# Changing a minibinder against a Mukerjeevirus winged helix-turn-helix protein

A lysine projects from a loop of the target, a winged helix-turn-helix DNA-binding domain protein from Mukerjeevirus, just beyond a short strand. An 83-residue minibinder was modelled with its own strand paired to that one and its second helix alongside. All structures and binding effects described here were computed, not measured.

Target: MGKLTFPQQRLLQNFRTVENSGNKMGILKPHLIYIAESLVEKGYLNYVAQGRYELATKFFNKESP

Starting binder: SSLSRLGPRALRRVRRLIRRARRLIRERGADAAEEIIDVIAELLKEAETANGEVPDVFFVNPKRFLRDPAATVDEFLRVVLGL

Here is the predicted structure of the unmutated complex.
């Protein structure tokens, strides 16, 4: 998790909970978008479209690149 | 089994948004994917504003959504709004 704030860690954990499911694309409440964008900047999430994100594939399974 | 946790104004907006999503699905299907997702995001906002316990993120299968957007909307309504 590195240097993530608690809100960043909490949001990221939601995506990690679904990492092995087909329901991997998250639709966010609007006020969480800036947190999700910071996670995209750090490489933890991929941007899909406005308000939609998914876990970056390099963090699937085992947490090692 | 109802939207009783929402105030009257929020309930009217929620009902309008649901009808909009259903109209988009009926008239355009998956071609309206972006608009349907925008409606879902607005529903999350309305439910939170109306004092509901609303998850921060609603997760969907993107391929299933494009194949059957109505099923995704129906699941959202059950999971988030208790319908």
């Amino acid at each position: 998790m590195g240097k993530l704030t608690f809100p960043q860690q909490r949001l990221l954990q939601n995506f990690r909970t679904v990492e092995n499911s087909g329901n991997k694309m998250g639709i966010l409440k609007p006020h969480l978008i800036y947190i999700a964008e910071s996670l995209v900047e750090k490489g933890y999430l991929n941007y899909v479209a406005q308000g939609r994100y998914e876990l970056a594939t390099k963090f699937f399974n085992k947490e090692s690149p | 089994s109802s939207l009783s946790r929402l105030g009257p104004r929020a309930l009217r907006r929620v009902r309008r948004l649901i009808r909009r999503a259903r109209r988009l699905i009926r008239e355009r299907g998956a071609d309206a994917a972006e608009e349907i997702i925008d409606v879902i995001a607005e529903l999350l906002k309305e439910a939170e504003t109306a004092n509901g316990e609303v998850p921060d993120v609603f997760f969907v299968n993107p391929k299933r959504f494009l194949r059957d957007p109505a099923a995704t909307v129906d699941e959202f309504l059950r999971v988030v709004l208790g319908l």

Each variant was compared with its parent, the best design up to that point.

## A41→G/V57→S

Binder A41 grazed target I27 and P30, while V57 rested against target F15, G26 and L28. With both changes, the binder was predicted to grip far more loosely than the parent. No reliable bound arrangement emerged. Serine probably weakened nonpolar packing and glycine may have loosened the helix, but their effects were not separated.

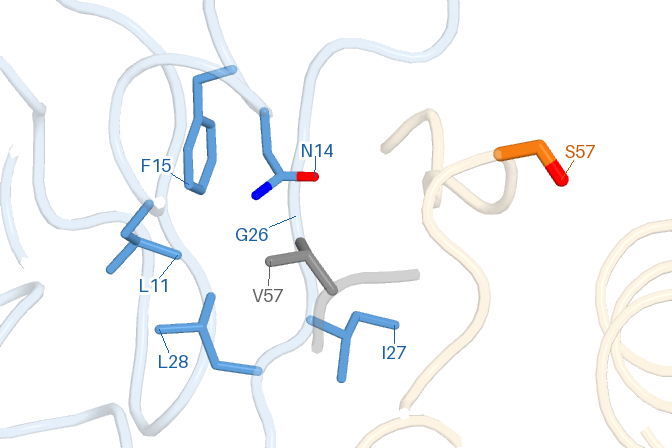
V57→S laid onto the parent's pose near target F15, G26 and L28, with the old side chain gray, the new one orange and target residues blue. These views use one predicted model apiece and draw its polar contacts as dashes; the text goes by what most predictions agree on, which may be fewer bonds.

## I37→F/E48→L

Binder I37 touched target I27 and R52, and E48 formed a salt bridge with the target's loop lysine, K29. The pair made predicted binding worse. F37 additionally reached target M25, while L48 still touched K29 but could not pair with its charge. Either that loss or the ring's bulk could have been responsible.

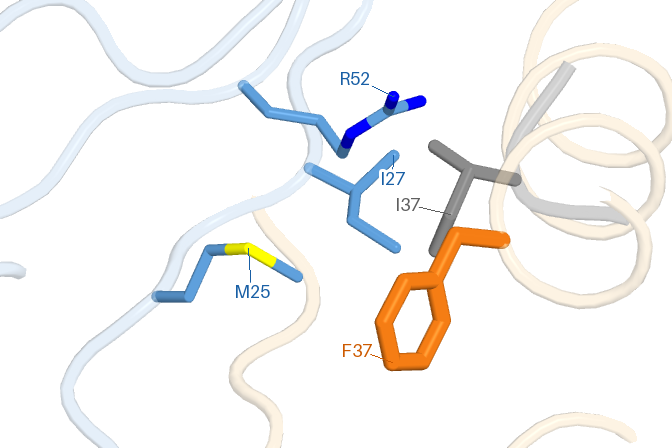
I37→F beside target M25, I27 and R52.

## D56→E/F59→A

Binder D56 held target K29 through a backbone hydrogen bond and a salt bridge; F59 nestled among target N14, F15, V18, N23 and G26. Computed affinity decreased sharply, and the binder could not be placed with confidence. Removing the ring plausibly emptied that pocket, though glutamate's extra length may also have mattered.

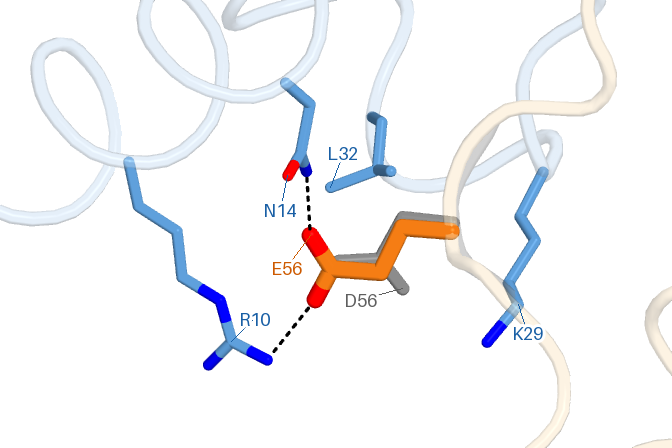
D56→E near target R10, N14, K29 and L32.

## L44→V/N61→G

Binder L44 leaned on target I27, and the loop residue N61 hydrogen-bonded to target G22 and N23. Relative to the parent, modelled binding deteriorated greatly, leaving no trustworthy pose. Valine is shorter and less suited to helices, and glycine has no side chain to bond with, so both could have contributed.

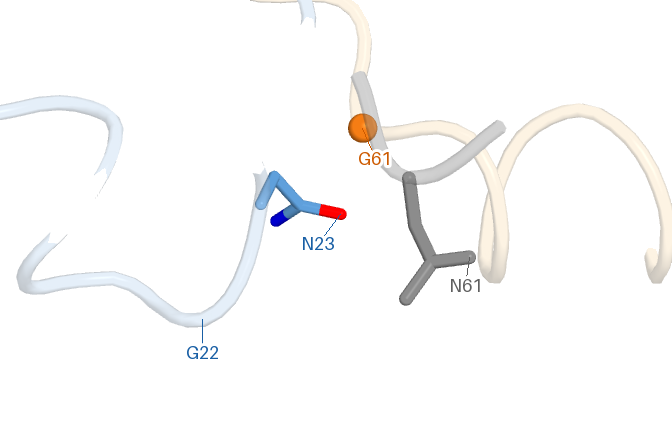
N61→G beside target G22 and N23.

## I37→L

From the binder's second helix, I37 contacted target I27 and R52. Given leucine there, predicted binding rose. L37 kept R52 and exchanged I27 for target M25. Moving the branch away from the backbone probably suited both the helix and the nearby methionine. This variant became the parent.

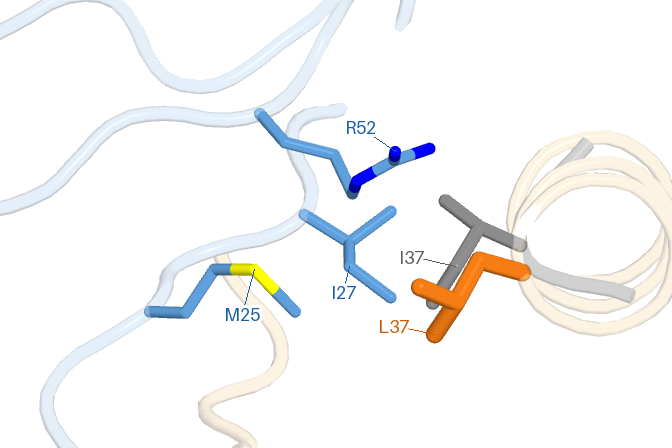
I37→L among target M25, I27 and R52.

## V57→F

In this parent, the binder's strand residue V57 touched target N14, G26 and L28. With phenylalanine, the expected grip was looser. F57 retained only N14, and neighbouring binder contacts with target H31 shifted, suggesting that the ring was too large for valine's niche.

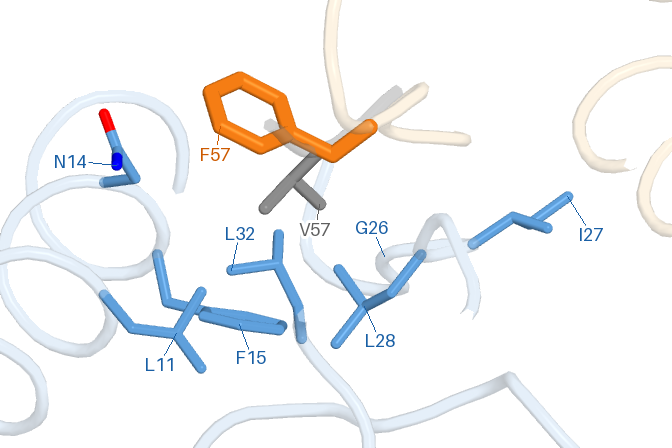
V57→F near target N14, G26 and L28.

## F58→W

Binder F58 paired with target I27, backbone to backbone. Tryptophan made the design bind worse in the prediction. The hydrogen bond survived, but binder I40 and V60 both lost contact with I27, perhaps because the larger ring displaced its neighbours.

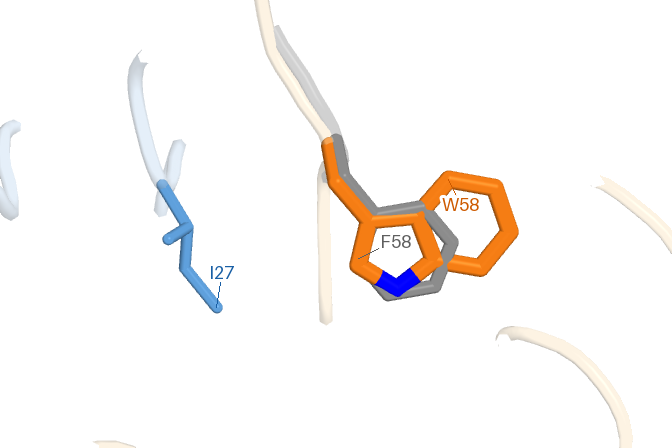
F58→W beside target I27.

## E48→F/V57→F

Binder E48 touched target K29 and hydrogen-bonded to H31, while V57 lay against target N14, G26 and L28. Predicted affinity decreased steeply. F48 only brushed K29, F57 lost G26, and binder V54 let go of K29. Since V57→F alone had cost less, replacing the glutamate probably added to the damage.

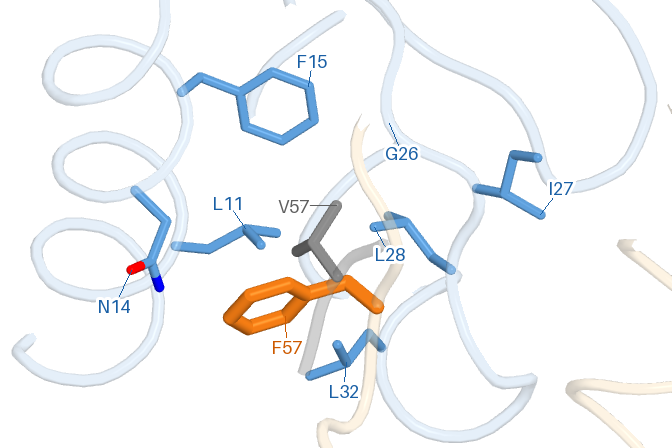
V57→F in the double variant, near target N14, G26 and L28.

## L37→R/F59→W

Binder L37 met target M25 and R52, and F59 occupied the pocket beside target F15 and V18. Computed binding deteriorated severely. W59 gained target K24 and M25, but R37 touched only target I27, and binder E34 and D38 lost their salt bridges to R52. Repulsion between the arginines was a plausible cause, as was crowding by tryptophan.

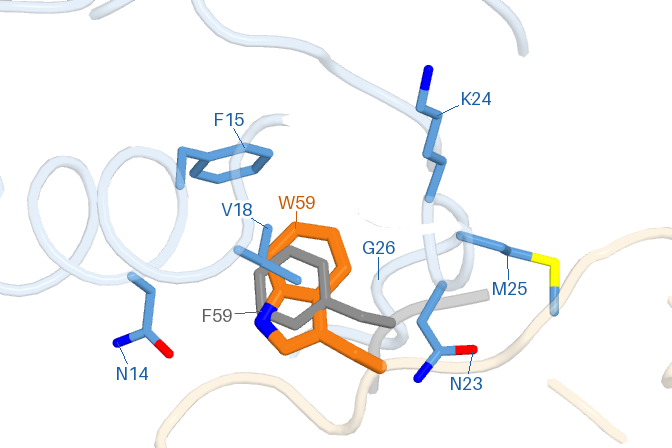
F59→W among target N14, F15, V18 and N23 through G26.

## V54→W

The binder's loop residue V54 rested on target K29 and bonded to it through the backbone. Given tryptophan, modelled binding dropped. W54 kept the hydrogen bond but lost the packing, so the bulky ring apparently could not settle against the lysine.

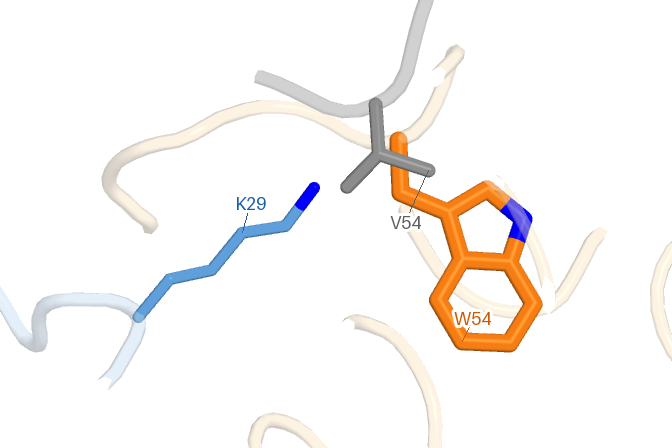
V54→W beside target K29.

## L44→M

Binder L44 now lay across target I27, L28 and K29. Once methionine replaced it, the binder was predicted to grip more tightly. M44 retained only K29, so the contacts did not explain the gain, although an unbranched, flexible chain may have eased strain. The change was carried forward.

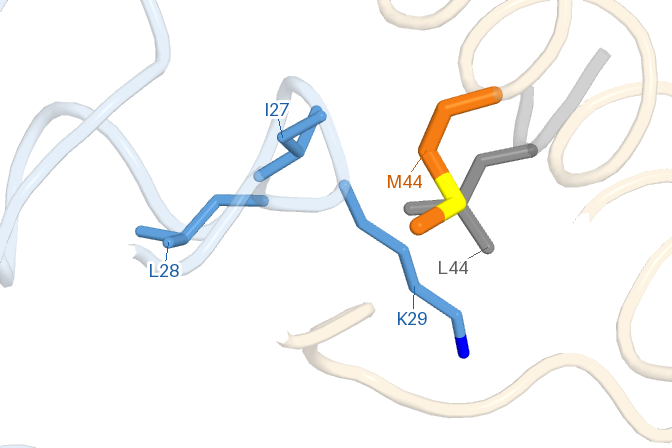
L44→M near target I27, L28 and K29.

## K45→L

Binder K45 reached from the second helix to target P30. Leucine made computed binding worse. L45 found no lasting contact, and binder E48 also lost P30. Lysine's long chain probably spanned a gap that leucine could not.

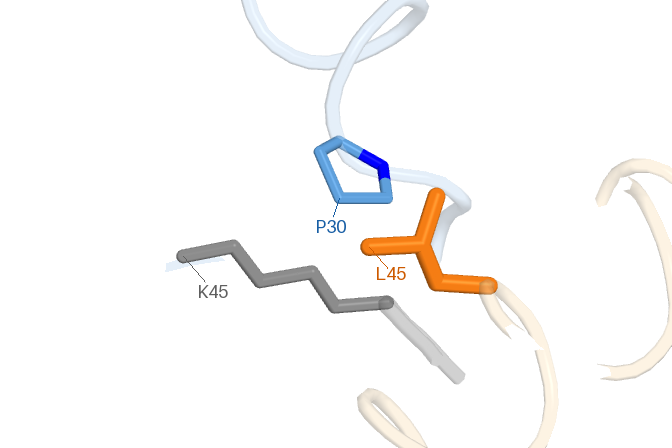
K45→L near target P30.

## F58→Y/F59→L

Binder F58 bonded to the backbone of target I27, and F59 filled its pocket. Against the parent, expected affinity decreased greatly. Y58 kept its bond, but L59 touched target F15, N20 and K24, abandoning most of the pocket, and binder V60 lost its backbone bond to K24. Losing the ring at 59 may have unsettled the strand, though tyrosine's share was unknown.

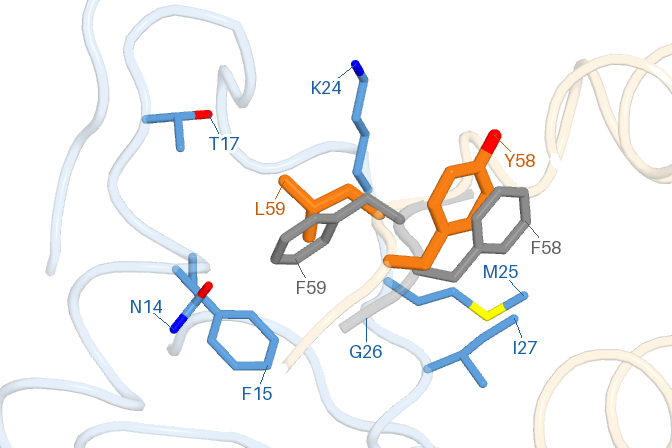
F58→Y/F59→L near target N14, F15 and K24 through I27.

## G52→P/V54→S

In the binder's loop, G52 had no persistent partner, while V54 touched target K29 and bonded to it through the backbone. Predicted binding improved. S54 kept that bond and added another through its hydroxyl, P52 skimmed K29, and binder M44 gained target I27 and L28. The extra bond, a loop stiffened by proline, or both may have helped. Both changes entered the parent.

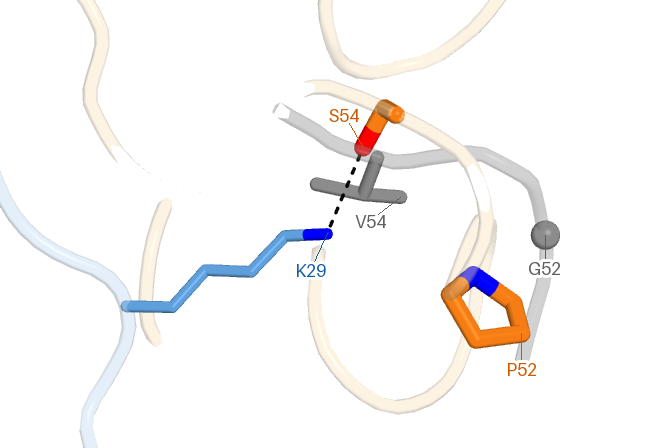
G52→P/V54→S beside target K29.

## V60→L

Binder V60 made backbone bonds with target K24 and M25 and touched M25 and I27. With leucine, modelled binding stayed about level. L60 lost I27 but kept M25 and both bonds, suggesting that backbone pairing mattered more here than exact side-chain shape. The parent kept valine.

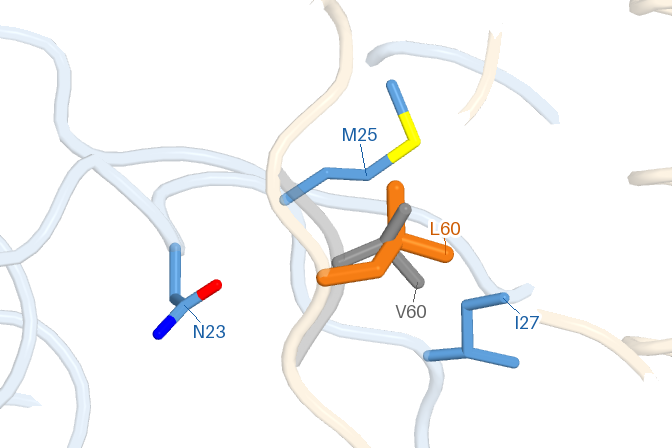
V60→L near target N23, M25 and I27.

## E48→Y/F59→L

Binder E48 touched target P30 and H31 and bonded to the H31 backbone; F59 sat in its pocket. After both changes, the predicted grip was looser. Y48 scarcely reached target K29, and L59 kept only target F15. Leucine again seemed to underfill the pocket, but it was never tested alone.

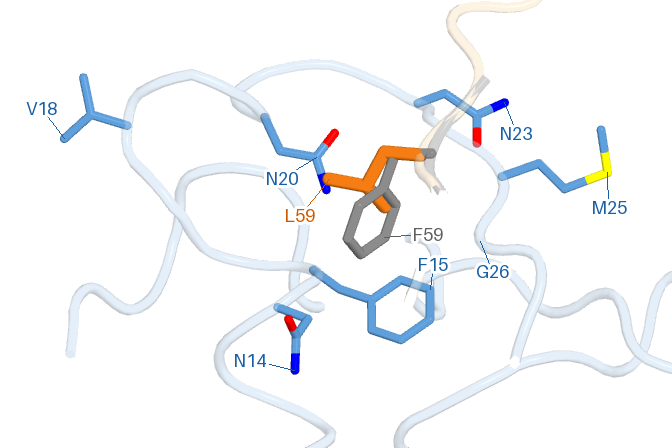
F59→L near target N14, F15, V18, N23 and G26.

## E48→P

Binder E48, late in the second helix, still contacted target P30 and H31. Proline made little difference to predicted binding. P48 lay against target K29 and P30, perhaps offsetting the lost hydrogen bonds, including those from binder N51 to K29 and binder D56 to H31. Glutamate was retained.

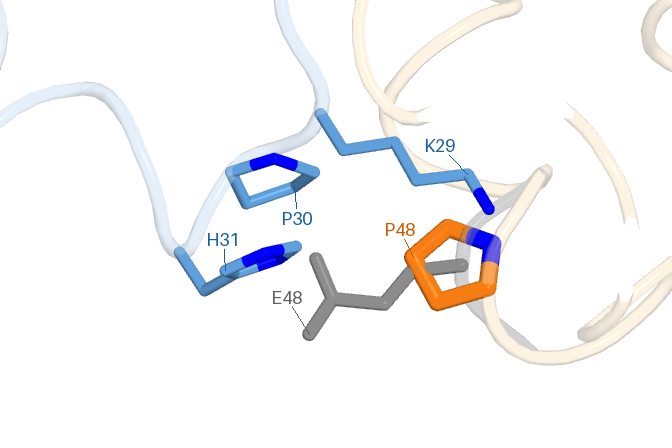
E48→P beside target K29, P30 and H31.

## What the target wants from a binder

The best design carried I37→L/L44→M/G52→P/V54→S and was predicted to bind far better than the start, with a confidently modelled interface.

Final binder: SSLSRLGPRALRRVRRLIRRARRLIRERGADAAEEILDVIAELMKEAETANPESPDVFFVNPKRFLRDPAATVDEFLRVVLGL

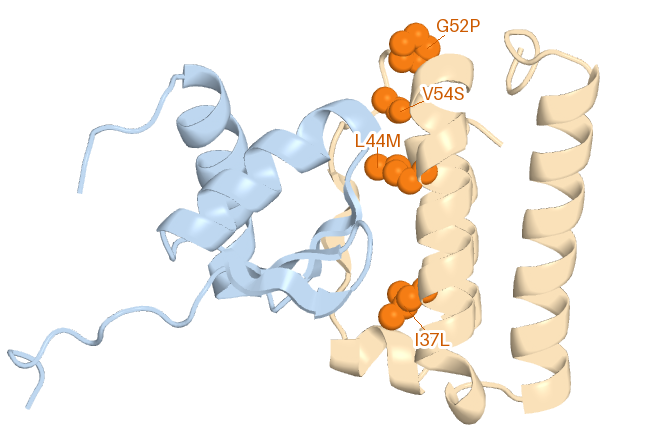
The final complex, with the target pale blue, the binder pale orange and side chains that differ from the start as orange spheres.

The predictions favored a binder whose residues 56 to 60 paired, backbone to backbone, with target K24 through K29. Along that stretch they preferred compact valine at 57 and phenylalanine at 58, and accepted valine or leucine at 60. Phenylalanine at 59 appeared to suit the pocket by target F15 and V18, although it was only replaced alongside other changes.

Around target K29, the favored binder loop offered aspartate at 56 and serine at 54, together with proline at 52. On the binder's helix, the predictions favored leucine at 37, methionine at 44 and lysine at 45, with the acids at 34 and 38 left to pair with target R52. Position 48 accepted glutamate or proline.

The main thing to avoid was added aromatic bulk: every variant that introduced or enlarged an aromatic side chain had weaker predicted binding. Paired changes also cautioned against stripping side chains from the binder's strand or placing a positive charge opposite target R52.